# Nanobody variants against a YlxR domain-containing protein

The target is a YlxR domain-containing protein from [Eubacterium] infirmum.

Target sequence: MSKEKPMRRCIACMESKAQDELFRLVDEGETISFDFTRRKAGRGAYVCKCKDCFDRACNKRAFERVFKRKISQANIEMLRGEFDAKIQV

Starting nanobody, numbered sequentially along the chain: EVQLVESGGGLVQPGGSLRLSCAASGGTVSTFDIGWFRQAPGKEREFVAAIDPSRGITAYADSVKGRFTISADNSKNTAYLQMNSLKPEDTAVYYCAKISSYFSYDWGQGTLVTVSS

Structure prediction before any mutation:
Amino acid sequence: MSKEKPMRRCIACMESKAQDELFRLVDEGETISFDFTRRKAGRGAYVCKCKDCFDRACNKRAFERVFKRKISQANIEMLRGEFDAKIQV
Amino acid sequence: EVQLVESGGGLVQPGGSLRLSCAASGGTVSTFDIGWFRQAPGKEREFVAAIDPSRGITAYADSVKGRFTISADNSKNTAYLQMNSLKPEDTAVYYCAKISSYFSYDWGQGTLVTVSS
């Protein structure tokens, strides 16, 4: 049948899930952004498609831990806007 | 406590440009992140752009990338939003805000931008 989908760990809840249960984030150098089409190059991190996990990632500074640098609140606001728009669709 | 006052809104034709200003008092604009948000009639307020002046980081909503530019002028303690190639869907009340960690905001009172023929 189909190949087993790759498993990735959510940076907030630390549970392993199939990639299609997660949103991918990529460090583009200046900012972190979501990669909804899976076309962006670079190191990826993953978060569940749920607001609780996204909010916990922000509150626990999970993006900074994973990407190993400070992430401006300006960038976090952009990510939140992208997340909220995608969840509502 | 920081106070923010927006200005520069108005009526403009599609394809036109406007520059919004966000004058700060009670705080120094170079020490905090500043964002622009907008709320169209009947819609929820949405993120437009933000700047971290201390790191020189800017971020934009996809709907405005390439058309809007956020900046800050420390000598005037003011942030700006340059809006080019305006479209009718950009019509909204625009708010600037000081962005504190974990989505805590100090809001300005807003300035209306209307893009119409």
């Amino acid at each position: 049948m189909s190949k087993e989908k790759p498993m990735r760990r959510c940076i907030a809840c630390m549970e392993s899930k199939a990639q299609d249960e997660l949103f991918r984030l990529v460090d583009e150098g200046e900012t972190i952004s979501f990669d909804f089409t899976r076309r962006k190059a670079g190191r990826g991190a993953y978060v569940c498609k749920c607001k609780d996990c996204f909010d916990r990632a922000c509150n626990k500074r999970a993006f900074e831990r994973v990407f190993k640098r400070k992430i401006s609140q300006a960038n976090i606001e952009m990510l939140r806007g992208e997340f909220d728009a995608k969840i509502q669709v | 406590e920081v106070q923010l006052v927006e200005s520069g809104g108005g009526l403009v034709q599609p394809g036109g440009s406007l520059r919004l200003s966000c004058a700060a008092s009670g705080g120094t604009v170079s020490t905090f992140d500043i964002g622009w948000f907008r709320q169209a009639p009947g819609k929820e307020r949405e993120f437009v752009a933000a700047i971290d002046p201390s790191r020189g980081i800017t971020a934009y909503a996809d709907s405005v990338k390439g058309r809007f530019t956020i900046s800050a002028d420390n000598s005037k303690n003011t942030a700006y939003l340059q809006m080019n190639s305006l479209k009718p869907e950009d019509t909204a009340v625009y708010y600037c805000a000081k962005i504190s960690s974990y989505f805590s905001y100090d809001w300005g009172q807003g300035t209306l931008v209307t893009v119409s023929s």

All structures and binding effects described here are computed predictions, not measurements.

## CDR1 and CDR3

What happens when the nanobody changes D to T at position 33, in CDR1, and Y to S at position 105, in CDR3? The variant ranks far worse than the starting design, with no reliable binding mode. D33 hydrogen-bonds to the backbone of target Q73 and A74, while Y105 hydrogen-bonds to target E77 and R80. Either loss could be responsible.

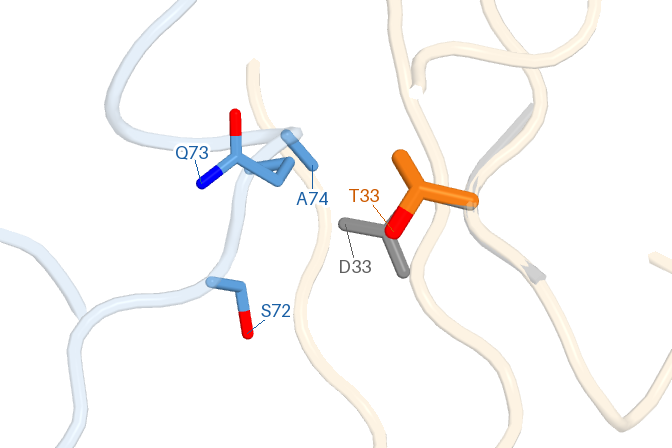
D to T at position 33, overlaid on the earlier pose near target S72, Q73 and A74, with the old side chain gray, the new one orange and the target blue. In every panel, a dashed line is a polar contact in that particular model; the text goes by what most predictions agree on, which may be fewer bonds.

How does S to P at position 101, in CDR3, fare? It ranks better and becomes the incumbent, the design that subsequent swaps build on. Serine only grazes target Q73, whereas the proline ring rests against it. Proline also restricts the backbone, which may steady the loop.

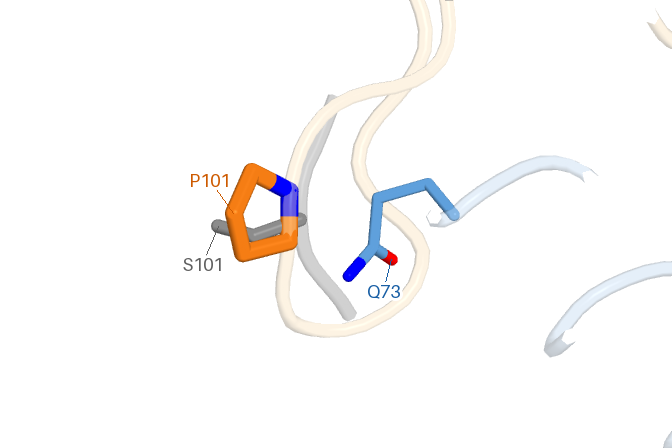
S to P at position 101, beside target Q73.

## CDR2 and the start of CDR3

What about I to V at position 51 with D to V at position 52, both in CDR2? The calculation strongly disfavors the pair and cannot place the nanobody with confidence. I51 hardly reaches target A74, but D52 hydrogen-bonds to target S72, which valine's side chain cannot do. That makes position 52 the likelier cause, although the swaps are not separated.

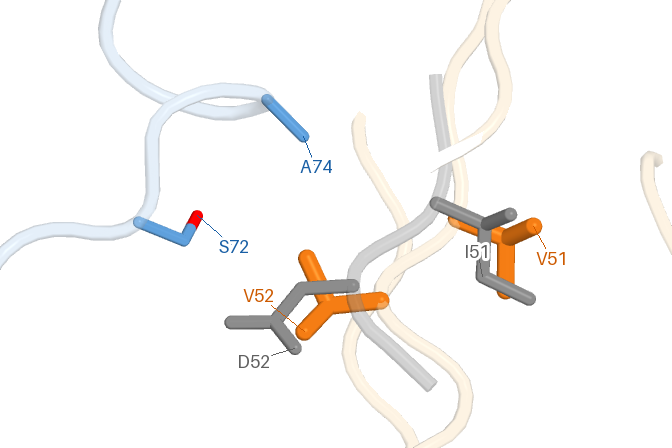
I to V at position 51 and D to V at position 52, near target S72 and A74.

Can the nanobody take R to A at position 55, in CDR2, with I to F at position 99, in CDR3? This variant ranks far worse, and its placement is uncertain. In the incumbent, R55 lies along target K70 and I99 against target E77. Alanine may be too short, phenylalanine too bulky, or both.

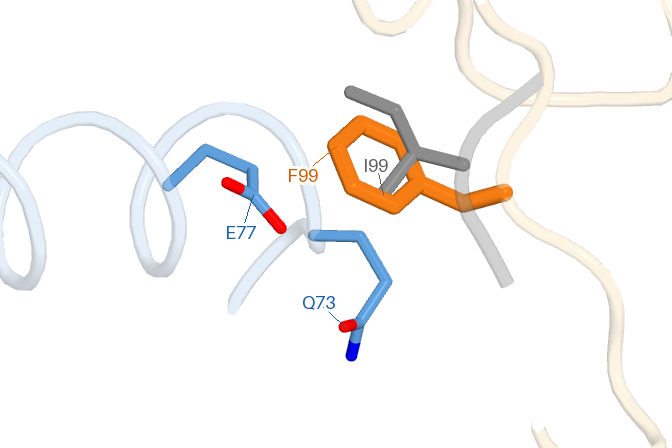
I to F at position 99, overlaid on the earlier pose near target Q73 and E77.

What does I to L at position 99 do alone? It ranks worse. The side chain trades target E77 for Q73, and other contacts shift: binder F47 leaves target M78, binder I57 moves from target E30 to T31, and binder R55 nears the similarly charged target R69. A new hydrogen bond from binder Y105 to target Q73 apparently fails to compensate. Moving one branch point seems enough to reseat the nanobody.

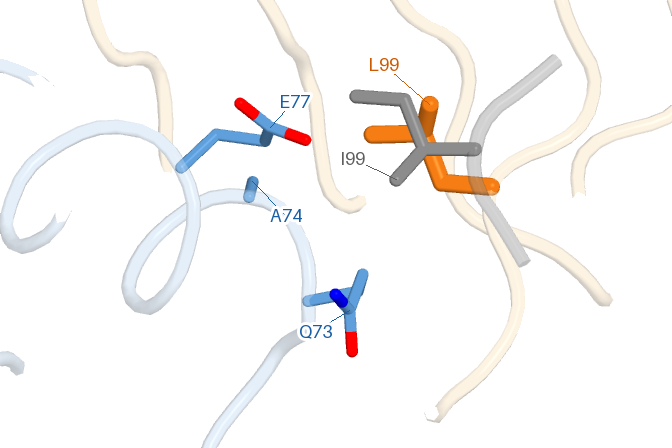
I to L at position 99, with target Q73, A74 and E77.

And I to V at position 57, in CDR2, with Y to S at position 102, in CDR3? These are computed to be highly unfavorable, leaving no dependable model of the complex. I57 touches target E30, and Y102 covers target N59. Both replacements are smaller and plausibly give up contact surface, in unknown shares.

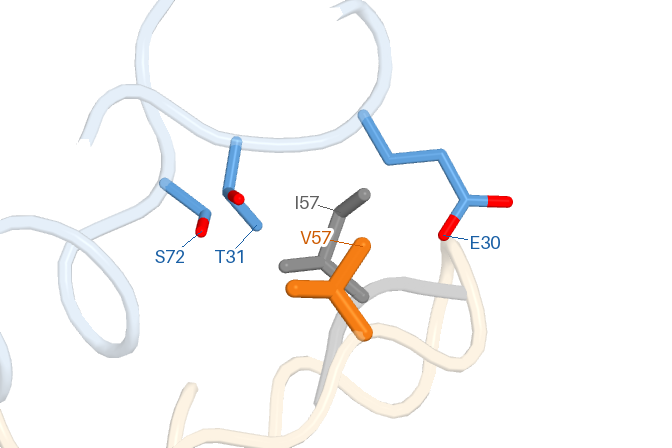
I to V at position 57, near target E30, T31 and S72.

## Ring side chains in CDR3 and their CDR2 partners

How does F to Y at position 103, in CDR3, compare? It ranks worse than the incumbent. Phenylalanine nestles among target C58, I76, E77 and R80. Tyrosine keeps C58 and R80 and gains a hydrogen bond to target D55, but loses I76 and E77. The hydroxyl may draw the ring out of a snug, partly hydrophobic seat.

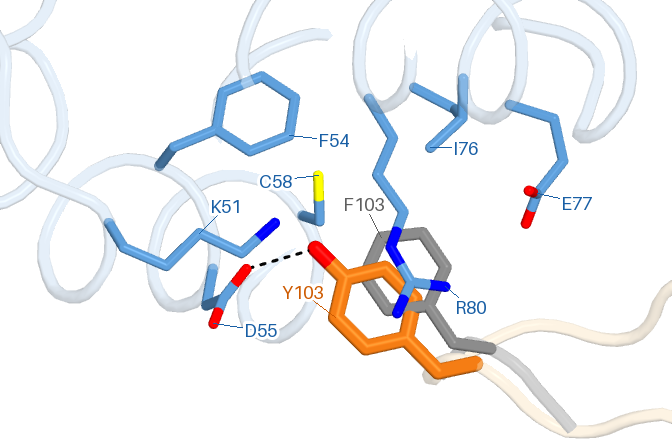
F to Y at position 103, among target residues including D55, C58, I76, E77 and R80.

What follows from D to Y at position 52? The calculation disfavors it heavily and finds no convincing arrangement. Aspartate sits against target S72 and hydrogen-bonds to it. Tyrosine can form hydrogen bonds too, but its hydroxyl lies at the far end of a large ring. Together with the valine variant, this suggests a need for a short polar side chain.

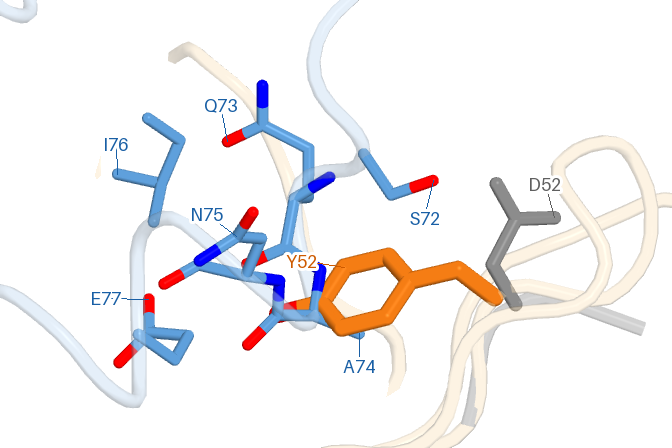
D to Y at position 52, overlaid on the earlier pose beside target S72 through E77.

Where do P to G at position 101 and Y to T at position 105 leave the design? It ranks far worse, without a trustworthy binding mode. Glycine removes the ring that meets target Q73 and probably loosens the loop. Threonine is probably too short to reproduce tyrosine's bonds to target E77 and R80. Either could explain the fall.

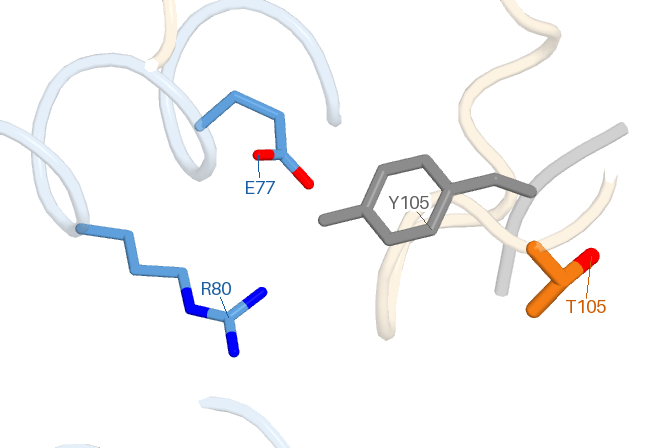
Y to T at position 105, overlaid on the earlier pose near target E77 and R80.

What of I to H at position 57 with I to K at position 99? The pair is strongly disfavored by the calculation, and the complex is poorly defined. The isoleucines contact target E30 and E77, respectively. Lysine might seem a natural partner for glutamate, yet a nearby opposite charge guarantees nothing: these sites may depend on nonpolar contact instead.

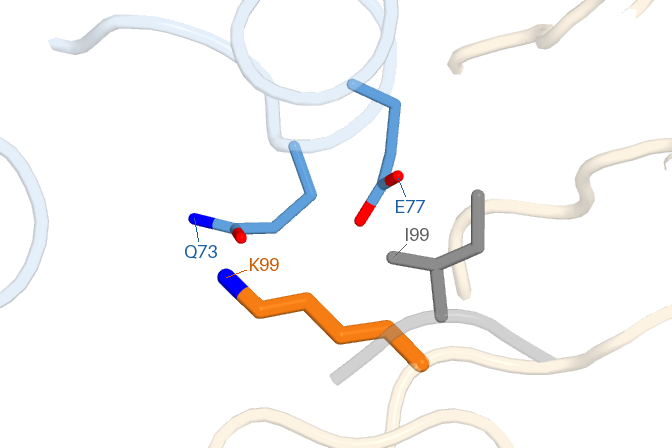
I to K at position 99, overlaid on the earlier pose near target Q73 and E77.

## CDR3 positions 100 and 101

How is P to Y at position 101 received? It ranks worse. Tyrosine leaves target Q73 to lie against target N59 and R61, hydrogen-bonding to the N59 backbone. The added contacts do not explain the decline, though the loop may miss proline's rigidity.

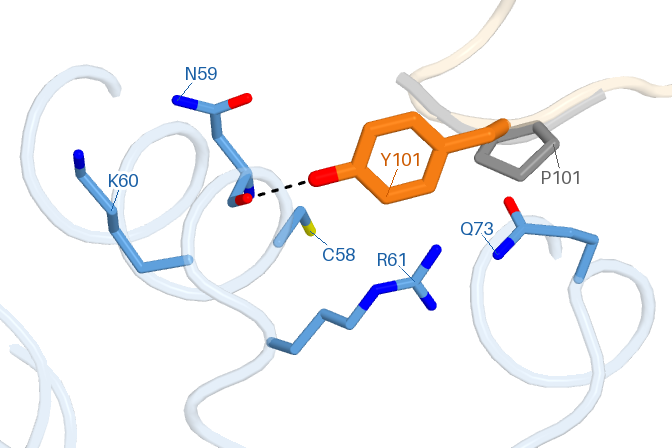
P to Y at position 101, with target C58, N59, K60, R61 and Q73.

What about its neighbor, with S to L at position 100? This swap is computed to be unfavorable. Leucine, like serine, only skims target Q73, and binder P101 loses its hold on that residue. The effect may therefore be indirect, through the shape of the loop.

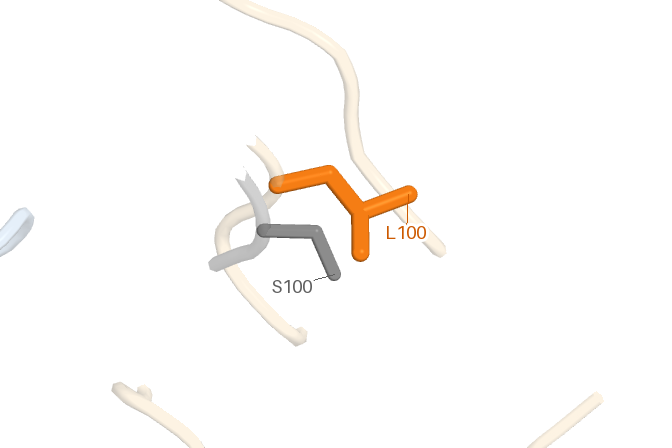
S to L at position 100, with no target residue close enough to be drawn.

## The three loops near target K70 to E77

What comes of D to I at position 33? It ranks far worse, with no credible placement on the target. Isoleucine's side chain cannot replace aspartate's hydrogen bonds to the backbone of target Q73 and A74. These residues begin a helix, where exposed backbone NH groups suit a carboxylate. This single swap supports D33 as an anchor.

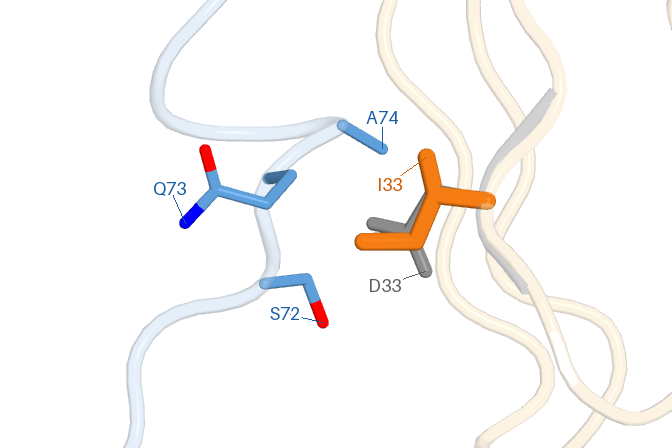
D to I at position 33, overlaid on the earlier pose near target S72, Q73 and A74.

How does R to G at position 55 turn out? The calculation finds it very unfavorable and settles on no reliable complex. R55 lies against target K70, so removing it might be expected to relieve repulsion. The result suggests instead that the long side chain supplies useful contact or supports CDR2, which would also fit the alanine variant.

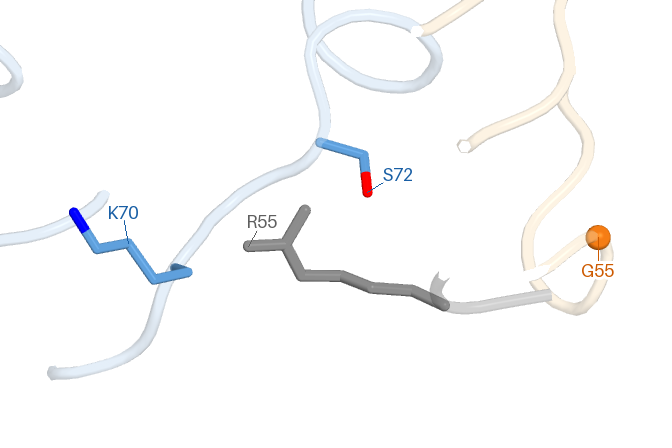
R to G at position 55, overlaid on the earlier pose near target K70 and S72.

What if I to L at position 99 comes with S to Y at position 100? The combination ranks better and becomes the incumbent, retaining P101. L99 now reaches both target Q73 and E77. Y100 only brushes Q73, and P101 slips away from it, so losing that proline contact is not necessarily harmful. Since leucine alone ranks worse, tyrosine may help by positioning the loop, though it is never tested without leucine.

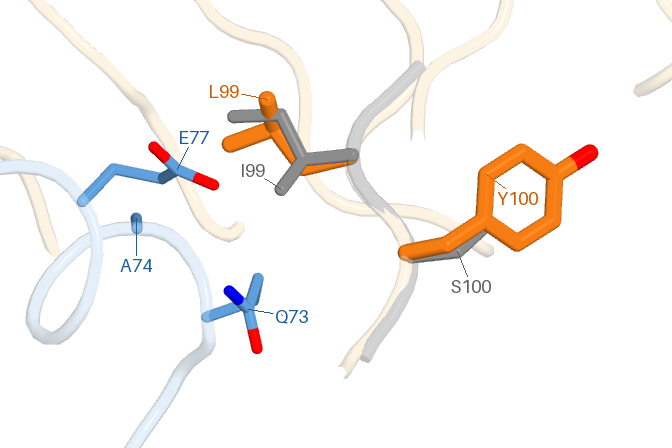
I to L at position 99 and S to Y at position 100, with target Q73, A74 and E77.

## Position 50 in CDR2 and the CDR3 loop

Where does A to P at position 50 land? It ranks far worse than the incumbent. Proline still touches target A74, but binder D52 loses its hydrogen bond to target S72, and binder I57 parts from target E30. Proline may distort the strand leading into CDR2, displacing residues farther along.

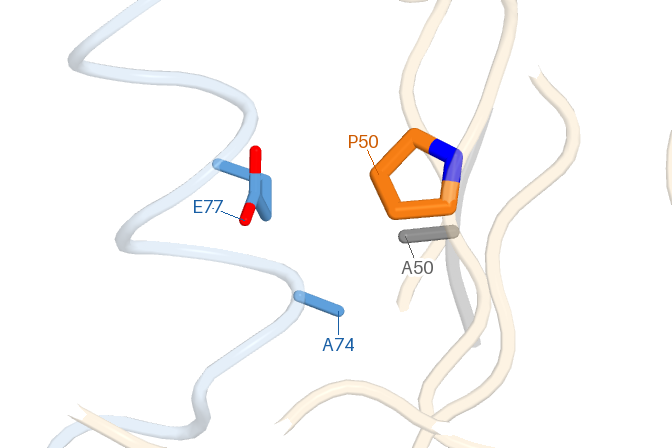
A to P at position 50, with target A74 and E77.

What does P to M at position 101 bring? It ranks about the same, so proline stays. In this incumbent, proline makes only glancing contact with target Q73, while methionine reaches target R61. The new contact may offset lost rigidity, and proline is evidently not essential in this setting.

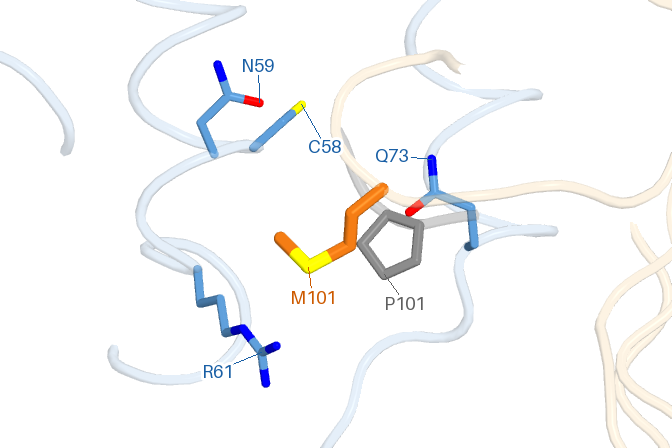
P to M at position 101, with target C58, N59, R61 and Q73.

How do A to I at position 50 and Y to A at position 102 fare together? They are computed to be very unfavorable, and the nanobody's position becomes uncertain. Isoleucine may crowd the spot where A50 meets target A74, while alanine removes the ring covering target N59. The two effects cannot be told apart.

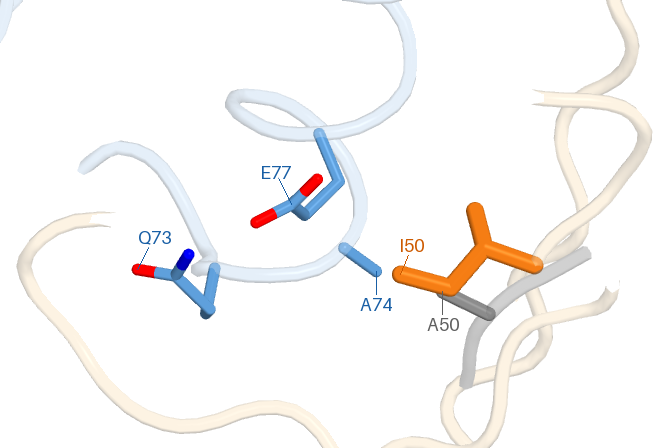
A to I at position 50, near target Q73, A74 and E77.

And A to D at position 50 with Y to M at position 105? This variant ranks far worse and yields no dependable complex. Aspartate brings a charge to the nonpolar contact with target A74, not far from target E77. Methionine lacks the hydroxyl available for bonding to target E77 and R80. Both are plausible liabilities.

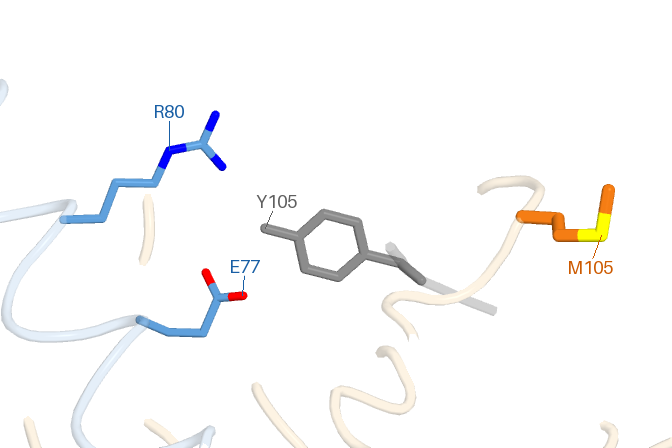
Y to M at position 105, overlaid on the earlier pose near target E77 and R80.

## What the target wants

The best design carries I to L at position 99, S to Y at position 100 and S to P at position 101. It ranks far better than the start, and its interface is predicted with confidence.

Final sequence: EVQLVESGGGLVQPGGSLRLSCAASGGTVSTFDIGWFRQAPGKEREFVAAIDPSRGITAYADSVKGRFTISADNSKNTAYLQMNSLKPEDTAVYYCAKLYPYFSYDWGQGTLVTVSS

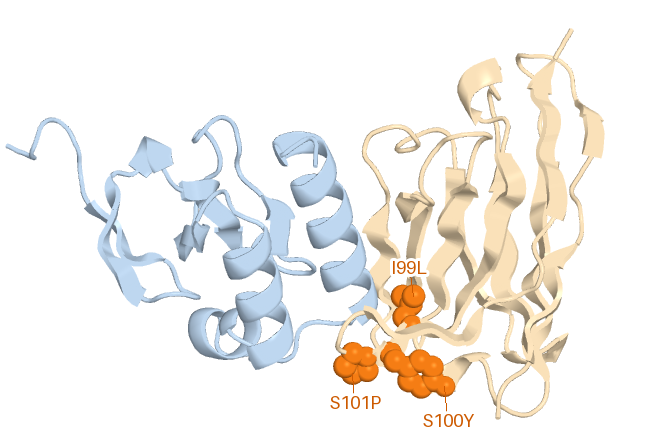
The whole final complex, with the target pale blue, the nanobody pale orange and the changed side chains as orange spheres.

The predictions favor short polar anchors at the start of the target's helix: binder D33 for the backbone of target Q73 and A74, and binder D52 for target S72. They also favor a small A50 against target A74, a long R55 beside target K70, and a plain aromatic F103 between target C58 and I76.

Binder Y105 bonding to target E77 and R80, Y102 against target N59, and I57 against target E30 look worth keeping, though each is changed only alongside another swap. Binder F47 and A59 cover target M78, but neither is varied.

The gains come from nanobody positions 99 to 101, where context matters: leucine at 99 is favored in company with tyrosine at 100, and position 101 then accepts proline or methionine. The calculations argue against hydrophobic or bulky replacements for the two aspartates, proline at 50, glycine at 55, and trading a close fit for an extra hydrogen bond at 103.